User: What surface does this antibody Fv cover on copper resistance protein C from Pseudomonas?

Target: MLLKKALTTAALLGSLLAASSVFAHAHLKSQVPAADSTVSAPTELRLVFSEGVEATFTKVTINGVPAKKLATEGSDKKTLIVTPDAPLTAGEYKVEWHAVSVDTHKSEGAYSFKVGQ

Starting Fv: VH: EVQLQESGPSLVKPSQTLSLTCSVTGDSISSRSWSWIRKFPGNKLEYMGYIRSDGSNNYHPSLKSRISITRDTSKNQYYLQLNSVTTEDTATYYCASGSFKVWGAGTTVTVSS VL: DIVLTQSPATLSVTPGDSVSLSCRASQSIEFFVHWYQQKSHESPRLLIKYAALSLSGIPSRFSGSGSGTDFTLSINSVETEDFGMYFCQQISELPRTFGGGTKLEIK

This is the structural model for those sequences.
């Protein structure tokens, strides 16, 4: 009984220590369509960042093709609305992004999703 | 409208810790990052480091062993601590928003025995 | 660290003159440079962000240009209010660094 309580306490403390990771720059928190999902053809992508981003200086490509338009949504500028250059058809899509945060920091990343028929 | 104001001692003795406060009004300190910059005699500016919206920080490598930037979200303030100061730490200290659009008025700190 | 070299160190001019202030980076920083004005007993004032974008409320006589390693702040028809220090800052990487400044003074 005491050993089980001690192991539980150690696991919680270990979990708290492991959860203290730090990111230096804006990072992508979520996406619509979500990473690794299969969806109907979207007319826009929504990228939610941990910090506000500057659409003017941010770059997004979809299968290597630059987005037609980038704009931020909301006063915090954390959601980037991405308009594809052309309608998306069935297939796999790699989204690559290079962001500039409102606090002047650069970051980058990539993710993929699929469009089904 | 966002405003920043530095406060703290104007005179610190060598080997002591320099402690400064930046008071922020018009925005939550949790909404963005905040920086400390200093200007030495002779008009040389040095970026000292910043605290991010999540409370983590990044420091100039030359100061990393003796600098600490912290915050108190309930007071809407963030802080600079610089340990083991020497006369070379004599400067005007500024707080600024992470975008560098908004700066405090600055506070001059002299390190002298 | 990225070194920014500003020239000239001092620029003596008469009000009405047009001037250019140089900032050169030790490596490419693309367009990641800010320009500041600092007058005596004041804090720095951000004039130009990202090499060429003026902040709201900045007089149109101030403009920025350049990319890569060579950047210019131009002041078209200097006014008496413009005398003071001008600094460039790179925001391409950490630590952020500043140039040594150009003093704009009356001739």
């Amino acid at each position: 009984m005491l050993l089980k309580k001690a192991l539980t306490t150690a696991a919680l403390l270990g979990s708290l220590l492991a959860a203290s990771s730090v990111f230096a720059h804006a990072h992508l928190k979520s996406q619509v369509p979500a990473a690794d999902s299969t969806v109907s053809a979207p007319t826009e992508l929504r990228l939610v960042f941990s910090e506000g981003v500057e659409a003017t200086f941010t770059k997004v490509t979809i299968n290597g093709v630059p987005a037609k338009k980038l704009a931020t949504e909301g006063s915090d500028k954390k959601t980037l609305i991405v308009t594809p250059d052309a309608p998306l058809t069935a297939g796999e899509y790699k989204v690559e992004w290079h962001a500039v945060s409102v606090d002047t920091h650069k970051s980058e990343g990539a993710y993929s999703f699929k469009v089904g028929q | 409208e966002v405003q920043l104001q530095e406060s703290g001692p104007s005179l610190v003795k060598p080997s002591q810790t320099l402690s400064l406060t930046c008071s922020v009004t018009g925005d939550s300190i949790s909404s963005r990052s905040w920086s400390w910059i200093r200007k030495f005699p002779g008009n040389k500016l040095e970026y000292m480091g910043y605290i991010r919206s999540d409370g983590s920080n990044n420091y100039h490598p030359s100061l990393k062993s003796r600098i600490s930037i912290t915050r108190d979200t309930s007071k809407n303030q963030y802080y600079l601590q610089l340990n083991s100061v020497t006369t070379e730490d004599t400067a005007t200290y500024y707080c600024a928003s992470g975008s560098f659009k908004v700066w405090g008025a600055g506070t001059t700190v002299t390190v002298s025995s | 660290d990225i070194v920014l070299t500003q020239s000239p160190a001092t620029l003596s001019v008469t009000p009405g003159d047009s001037v250019s202030l140089s900032c050169r980076a030790s490596q490419s920083i693309e367009f990641f440079v800010h320009w500041y004005q600092q007058k005596s007993h004041e804090s720095p004032r951000l004039l130009i962000k990202y090499a060429a974008l003026s902040l709201s409320g900045i007089p149109s006589r101030f403009s920025g240009s350049g990319s890569g390693t060579d950047f210019t702040l131009s002041i078209n028809s200097v006014e008496t209010e413009d005398f003071g220090m001008y600094f460039c800052q790179q925001i391409s990487e950490l630590p952020r660094t500043f140039g040594g400044g150009t003093k704009l003074e009356i001739k």

Model: It covers the strands and loop from Val100 to Lys106, helical Phe57, and a patch around Ala24. Antibody residues carry H: or L:, target residues have no prefix, and numbering is sequential along each chain. All structures and outcomes here are computed predictions, not assay measurements.

User: What does H:S56R+H:G98E do?

Model: H:Ser56 grazes Phe23, and H:Gly98 grazes Asp103 and Thr104. The mutant ranks higher and becomes the parent for subsequent replacements. H:Arg56 only brushes Val22 and Phe23, but H:Glu98 in CDR-H3 lies against Asp103 and His105, hydrogen-bonds to His105, and makes a backbone hydrogen bond with Thr104. H:Tyr50 gains His25, while H:Arg52 loses Ala24. The glutamate plausibly fills unused space, though neither replacement is tested alone.

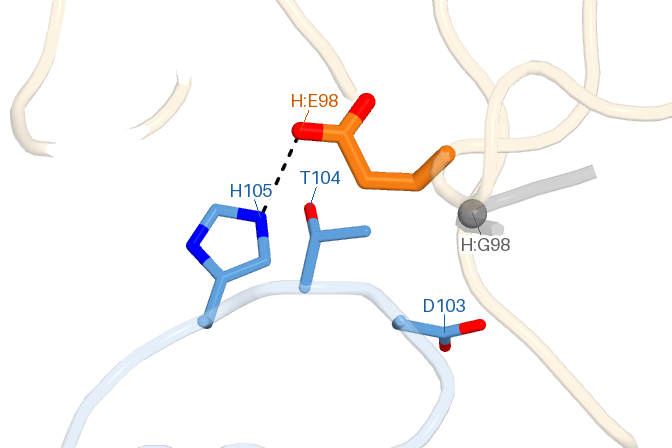
H:G98E beside Asp103, Thr104 and His105, with the old residue gray, the new orange and target residues blue. The close-ups each come from a single predicted structure, whose polar contacts are dashed; only those that persist from model to model count as bonds in the text.

User: And L:R96H?

Model: L:Arg96 in CDR-L3 hydrogen-bonds to His105 and to Thr104's backbone and side chain. The predicted effect is strongly negative, and no reliable pose emerges. Histidine probably lacks the reach to sustain that network.

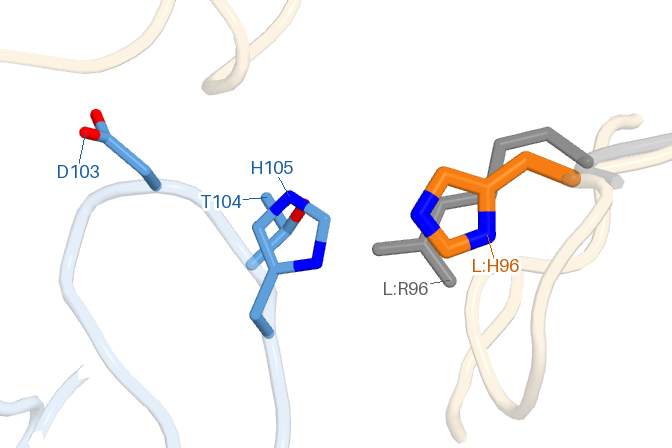
L:R96H beside Asp103, Thr104 and His105.

User: What about removing a hydroxyl with H:Y50F?

Model: H:Tyr50 in CDR-H2 rests against His25 and His105, hydrogen-bonding to His25. The ranking is essentially unchanged, so the parent stays. Phenylalanine keeps His105 but loses His25, while H:Arg52 regains Ala24. The hydroxyl appears dispensable.

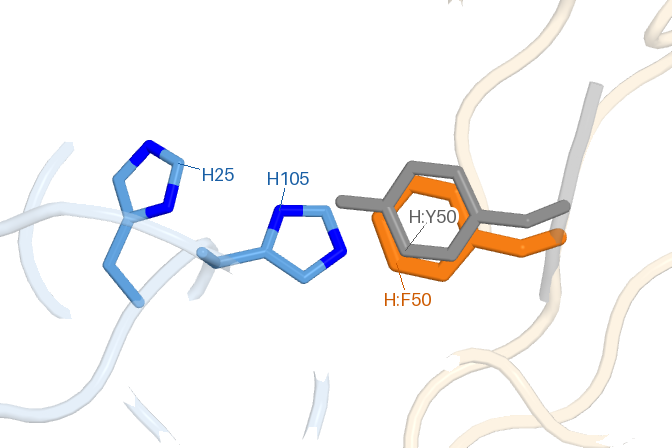
H:Y50F with His25 and His105.

User: How does H:R56D+L:R96Q fare?

Model: H:Arg56 skims Val22 and Phe23, while L:Arg96 bonds to Thr104 and His105. This mutant comes out far behind in the prediction, with its placement uncertain. Losing the L:Arg96 network is a likely cause, although H:Asp56 may contribute.

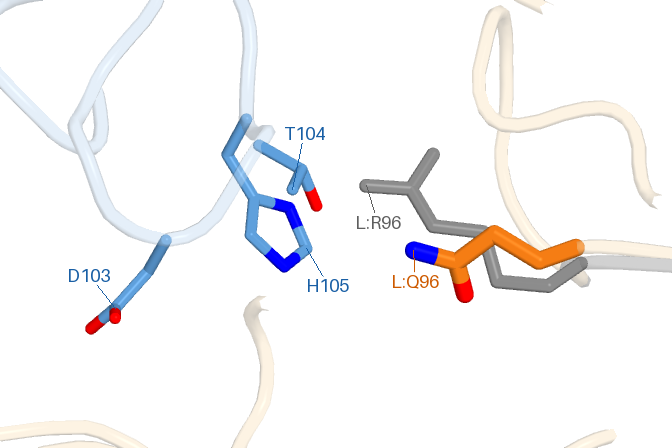
L:R96Q overlaid on the parent's pose, near Asp103, Thr104 and His105.

User: What happens with L:K49R, in the framework?

Model: L:Lys49 has no persistent target contact. The predicted effect is positive, and the replacement is carried forward. L:Arg49 forms a salt bridge with Glu54. Since the charge is unchanged, arginine's longer reach and broader charged tip probably explain the gain.

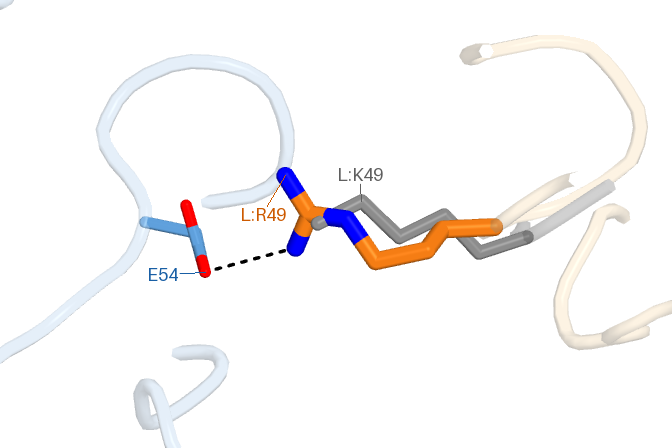
L:K49R with Glu54.

User: And H:Y50I?

Model: H:Tyr50 contacts His25 and His105. The mutant ranks far lower and has no dependable pose. Because phenylalanine is tolerated, the site seems to need a flat aromatic ring, which branched isoleucine cannot supply.

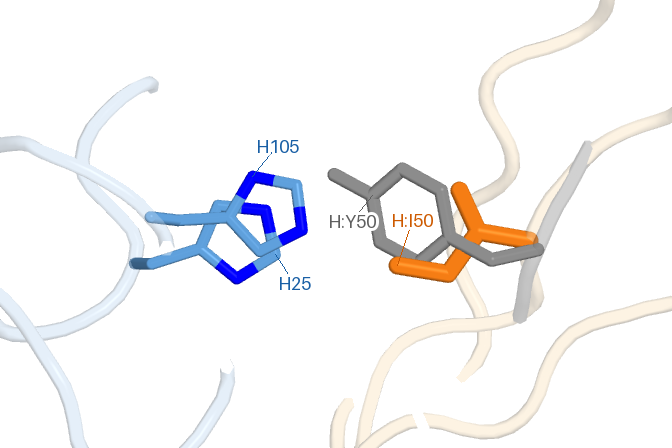
H:Y50I overlaid on the parent's pose, near His25 and His105.

User: What about L:Y50R+L:R96K?

Model: L:Tyr50 in CDR-L2 lies against Phe57 and Val100, and L:Arg96 bonds to Thor104 and His105. The pair ranks much worse, leaving the pose unresolved. Arginine may suit the hydrophobic patch poorly, and lysine keeps the charge without arginine's spread of hydrogen-bond donors. Either could be responsible.

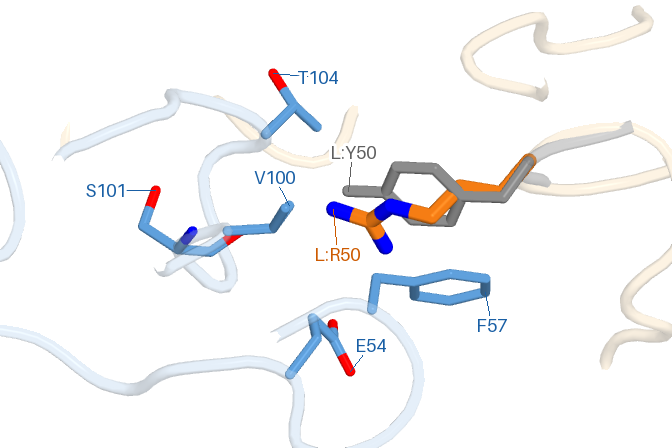
L:Y50R overlaid on the parent's pose, near Glu54, Phe57 and Val100.

User: What does H:F100I+L:L94Y do?

Model: H:Phe100 lightly touches Thr104, and L:Leu94 sits against His105. The predicted effect is strongly negative. There is no trustworthy pose to explain it, but losing the CDR-H3 ring or crowding His105 with tyrosine could each matter.

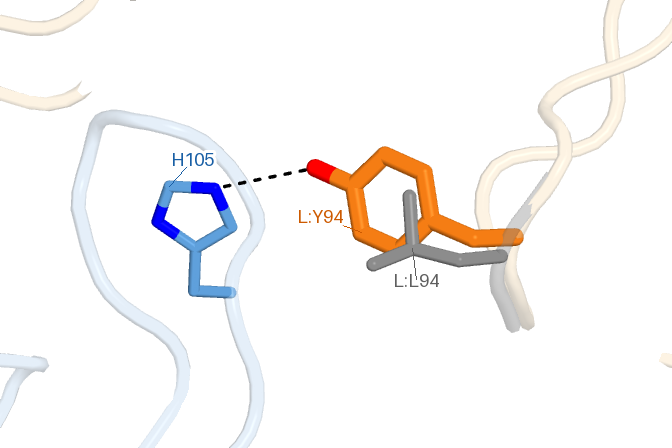
L:L94Y with His105.

User: And H:R52H?

Model: In the parent, H:Arg52 in CDR-H2 leans on His25. The mutant comes out ahead in the prediction and becomes the parent. H:His52 hydrogen-bonds to Glu51, suggesting that the compact ring positions a donor better than the long arginine does.

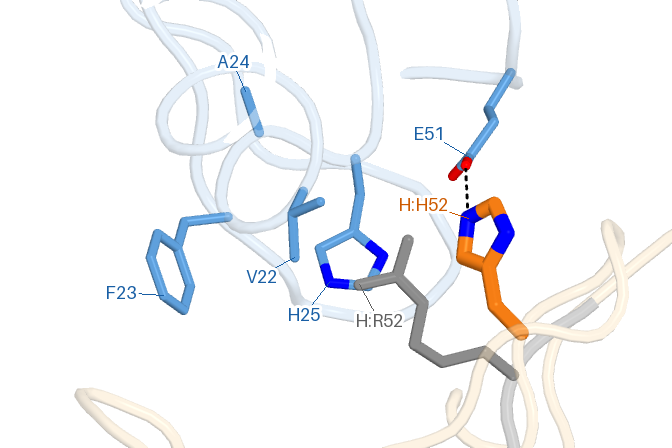
H:R52H with Phe23, Ala24, His25 and Glu51.

User: How about H:R32K?

Model: H:Arg32 in CDR-H1 just reaches Asp103. The mutant ranks about level and is not kept. Lysine makes no lasting contact, so that marginal touch probably contributes little.

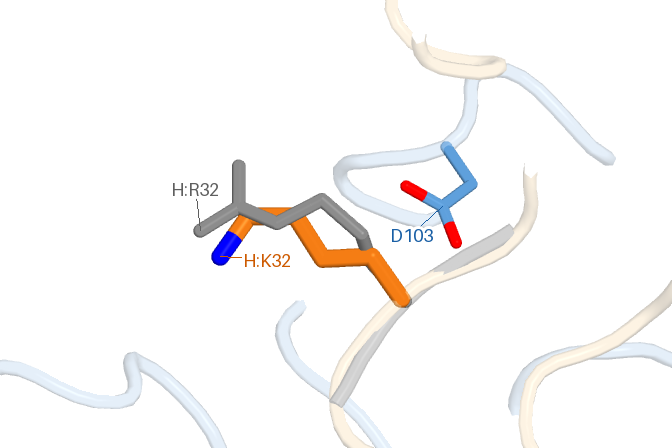
H:R32K with Asp103.

User: What happens with L:Y50R+L:L94W?

Model: L:Tyr50 covers Phe57 and Val100, while L:Leu94 meets His105. This pair ranks far lower, with no settled placement. Arginine on the hydrophobic patch is again suspect, but tryptophan's bulk could also disrupt the fit.

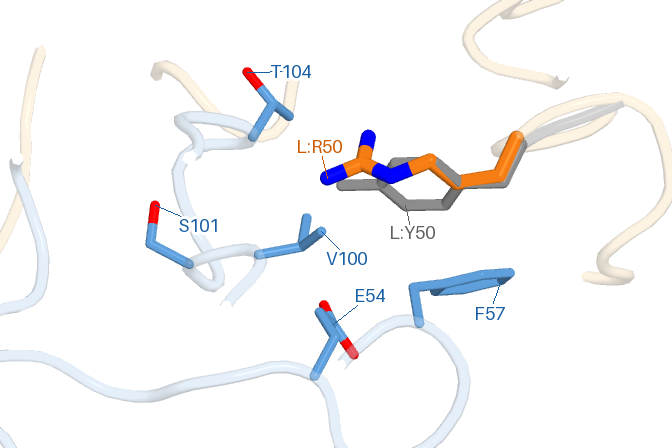
L:Y50R overlaid on the parent's pose, beside Phe57, Val100 and Thr104.

User: And L:L94D alone?

Model: L:Leu94 rests on His105. The prediction hardly moves, and leucine stays. Aspartate only grazes His105, while L:Arg96 now presses against that residue and H:Arg56 against Phe23. Those contacts may compensate, so a hydrophobic side chain here seems optional.

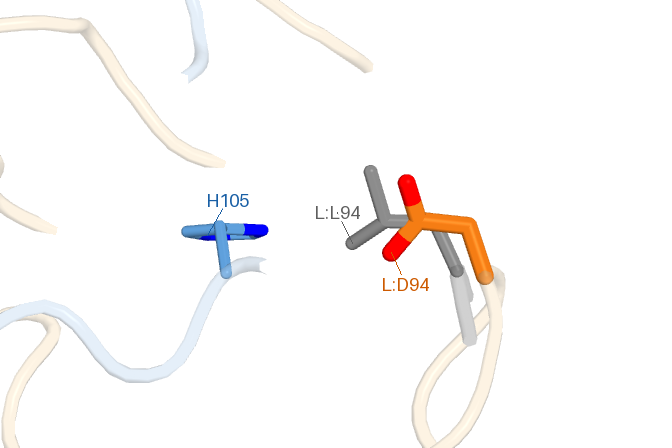
L:L94D near His105, with the parent overlaid on the mutant's pose.

User: How does L:L53Q+L:S92D fare?

Model: L:Leu53 contacts Phe57, and L:Ser92 makes backbone and side-chain hydrogen bonds with Lys106. The mutant ranks better, and both replacements enter the parent. L:Gln53 still contacts Phe57, while L:Asp92 keeps the backbone bond and forms a salt bridge with Lys106. Charge pairing is a plausible reason, though the contributions cannot be separated.

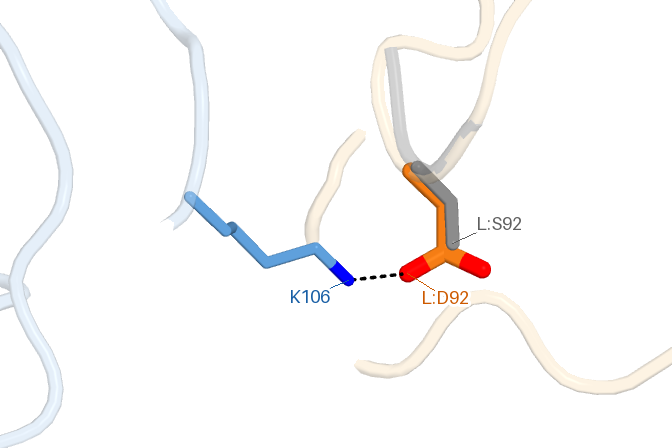
L:S92D with Lys106.

User: What about L:F32M+L:Y50I?

Model: L:Phe32 in CDR-L1 lies against Val100 and Lys106, and L:Tyr50 against Phe57 and Val100. The mutant falls far behind in the prediction. Methionine merely brushes Val100 and Thr104, while isoleucine meets Glu54, Phe57 and Thr104 but leaves Val100. H:Ser99, L:Arg49 and L:Ile91 gain contacts, yet H:Ser33 loses its hold on Asp103. Removing both rings seems to shift the interface, even on the heavy-chain side.

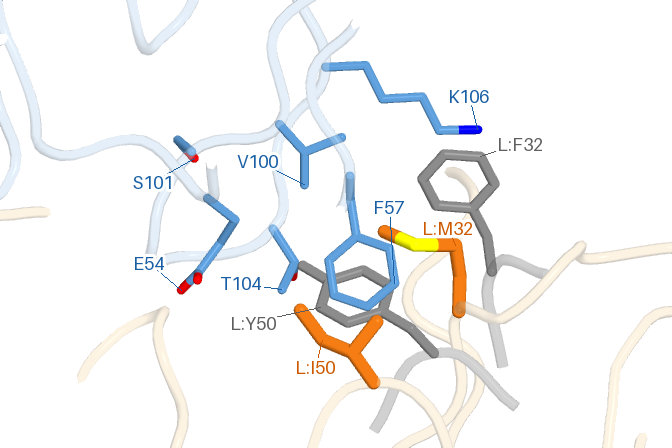
L:F32M+L:Y50I with Glu54, Phe57, Val100, Thr104 and Lys106.

User: And H:H52K+H:E98S?

Model: H:His52 now bonds to both His25 and Glu51, and H:Glu98 engages Asp103, Thr104 and His105. The predicted effect is negative. Lysine forms a salt bridge with Glu51 and trades His25 for Ala24, while serine retains only Asp103. The lost hydrogen bonds may outweigh the new charge pair.

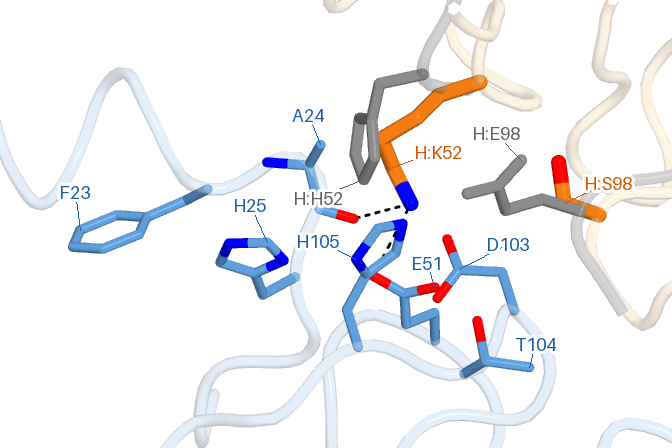
H:H52K+H:E98S with Ala24, His25, Glu51, Asp103, Thr104 and His105.

User: What does H:S99H+L:Y50V do?

Model: H:Ser99 skims Val102, Asp103 and Thr104, and L:Tyr50 covers Phe57 and Val100. The mutant ranks much worse and lacks a reliable pose. Valine may be too small for the patch, or histidine too large beside the loop.

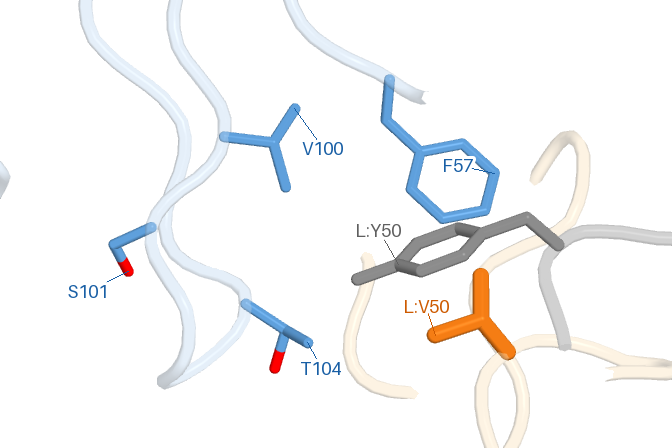
L:Y50V with Phe57, Val100, Ser101 and Thr104.

User: Which design ranks best overall?

Model: The one carrying H:R52H+H:S56R+H:G98E+L:K49R+L:L53Q+L:S92D ranks far higher than the start, with a confidently predicted interface.

Final Fv: VH: EVQLQESGPSLVKPSQTLSLTCSVTGDSISSRSWSWIRKFPGNKLEYMGYIHSDGRNNYHPSLKSRISITRDTSKNQYYLQLNSVTTEDTATYYCASESFKVWGAGTTVTVSS VL: DIVLTQSPATLSVTPGDSVSLSCRASQSIEFFVHWYQQKSHESPRLLIRYAAQSLSGIPSRFSGSGSGTDFTLSINSVETEDFGMYFCQQIDELPRTFGGGTKLEIK

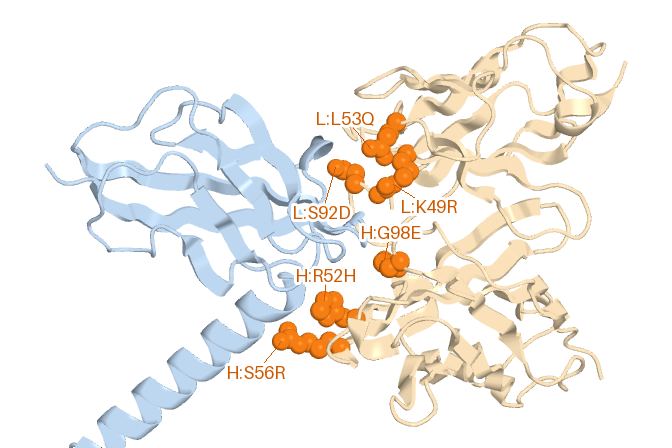
The final complex, with the target pale blue, the binder pale orange and side chains differing from the start as orange spheres.

User: What does this target want from a binder?

Model: The predictions favor hydrogen bonds to Asp103, Thr104 and His105 from H:Ser33, H:Glu98 and L:Arg96. Around these they favor aromatic rings: tyrosine or phenylalanine at H:50 against His105, and probably L:Phe32 and L:Tyr50 over the Val100 and Phe57 patch, though those two change only in paired replacements. The target's flanking charges suit complementary partners: L:Arg49 for Glu54, H:His52 for Glu51, and probably L:Asp92 for Lys106.

Lysine at H:32 and aspartate at L:94 are tolerated without gain. The predictions argue against replacing L:Arg96, removing those aromatic rings and, less certainly, putting a bulky ring at L:94.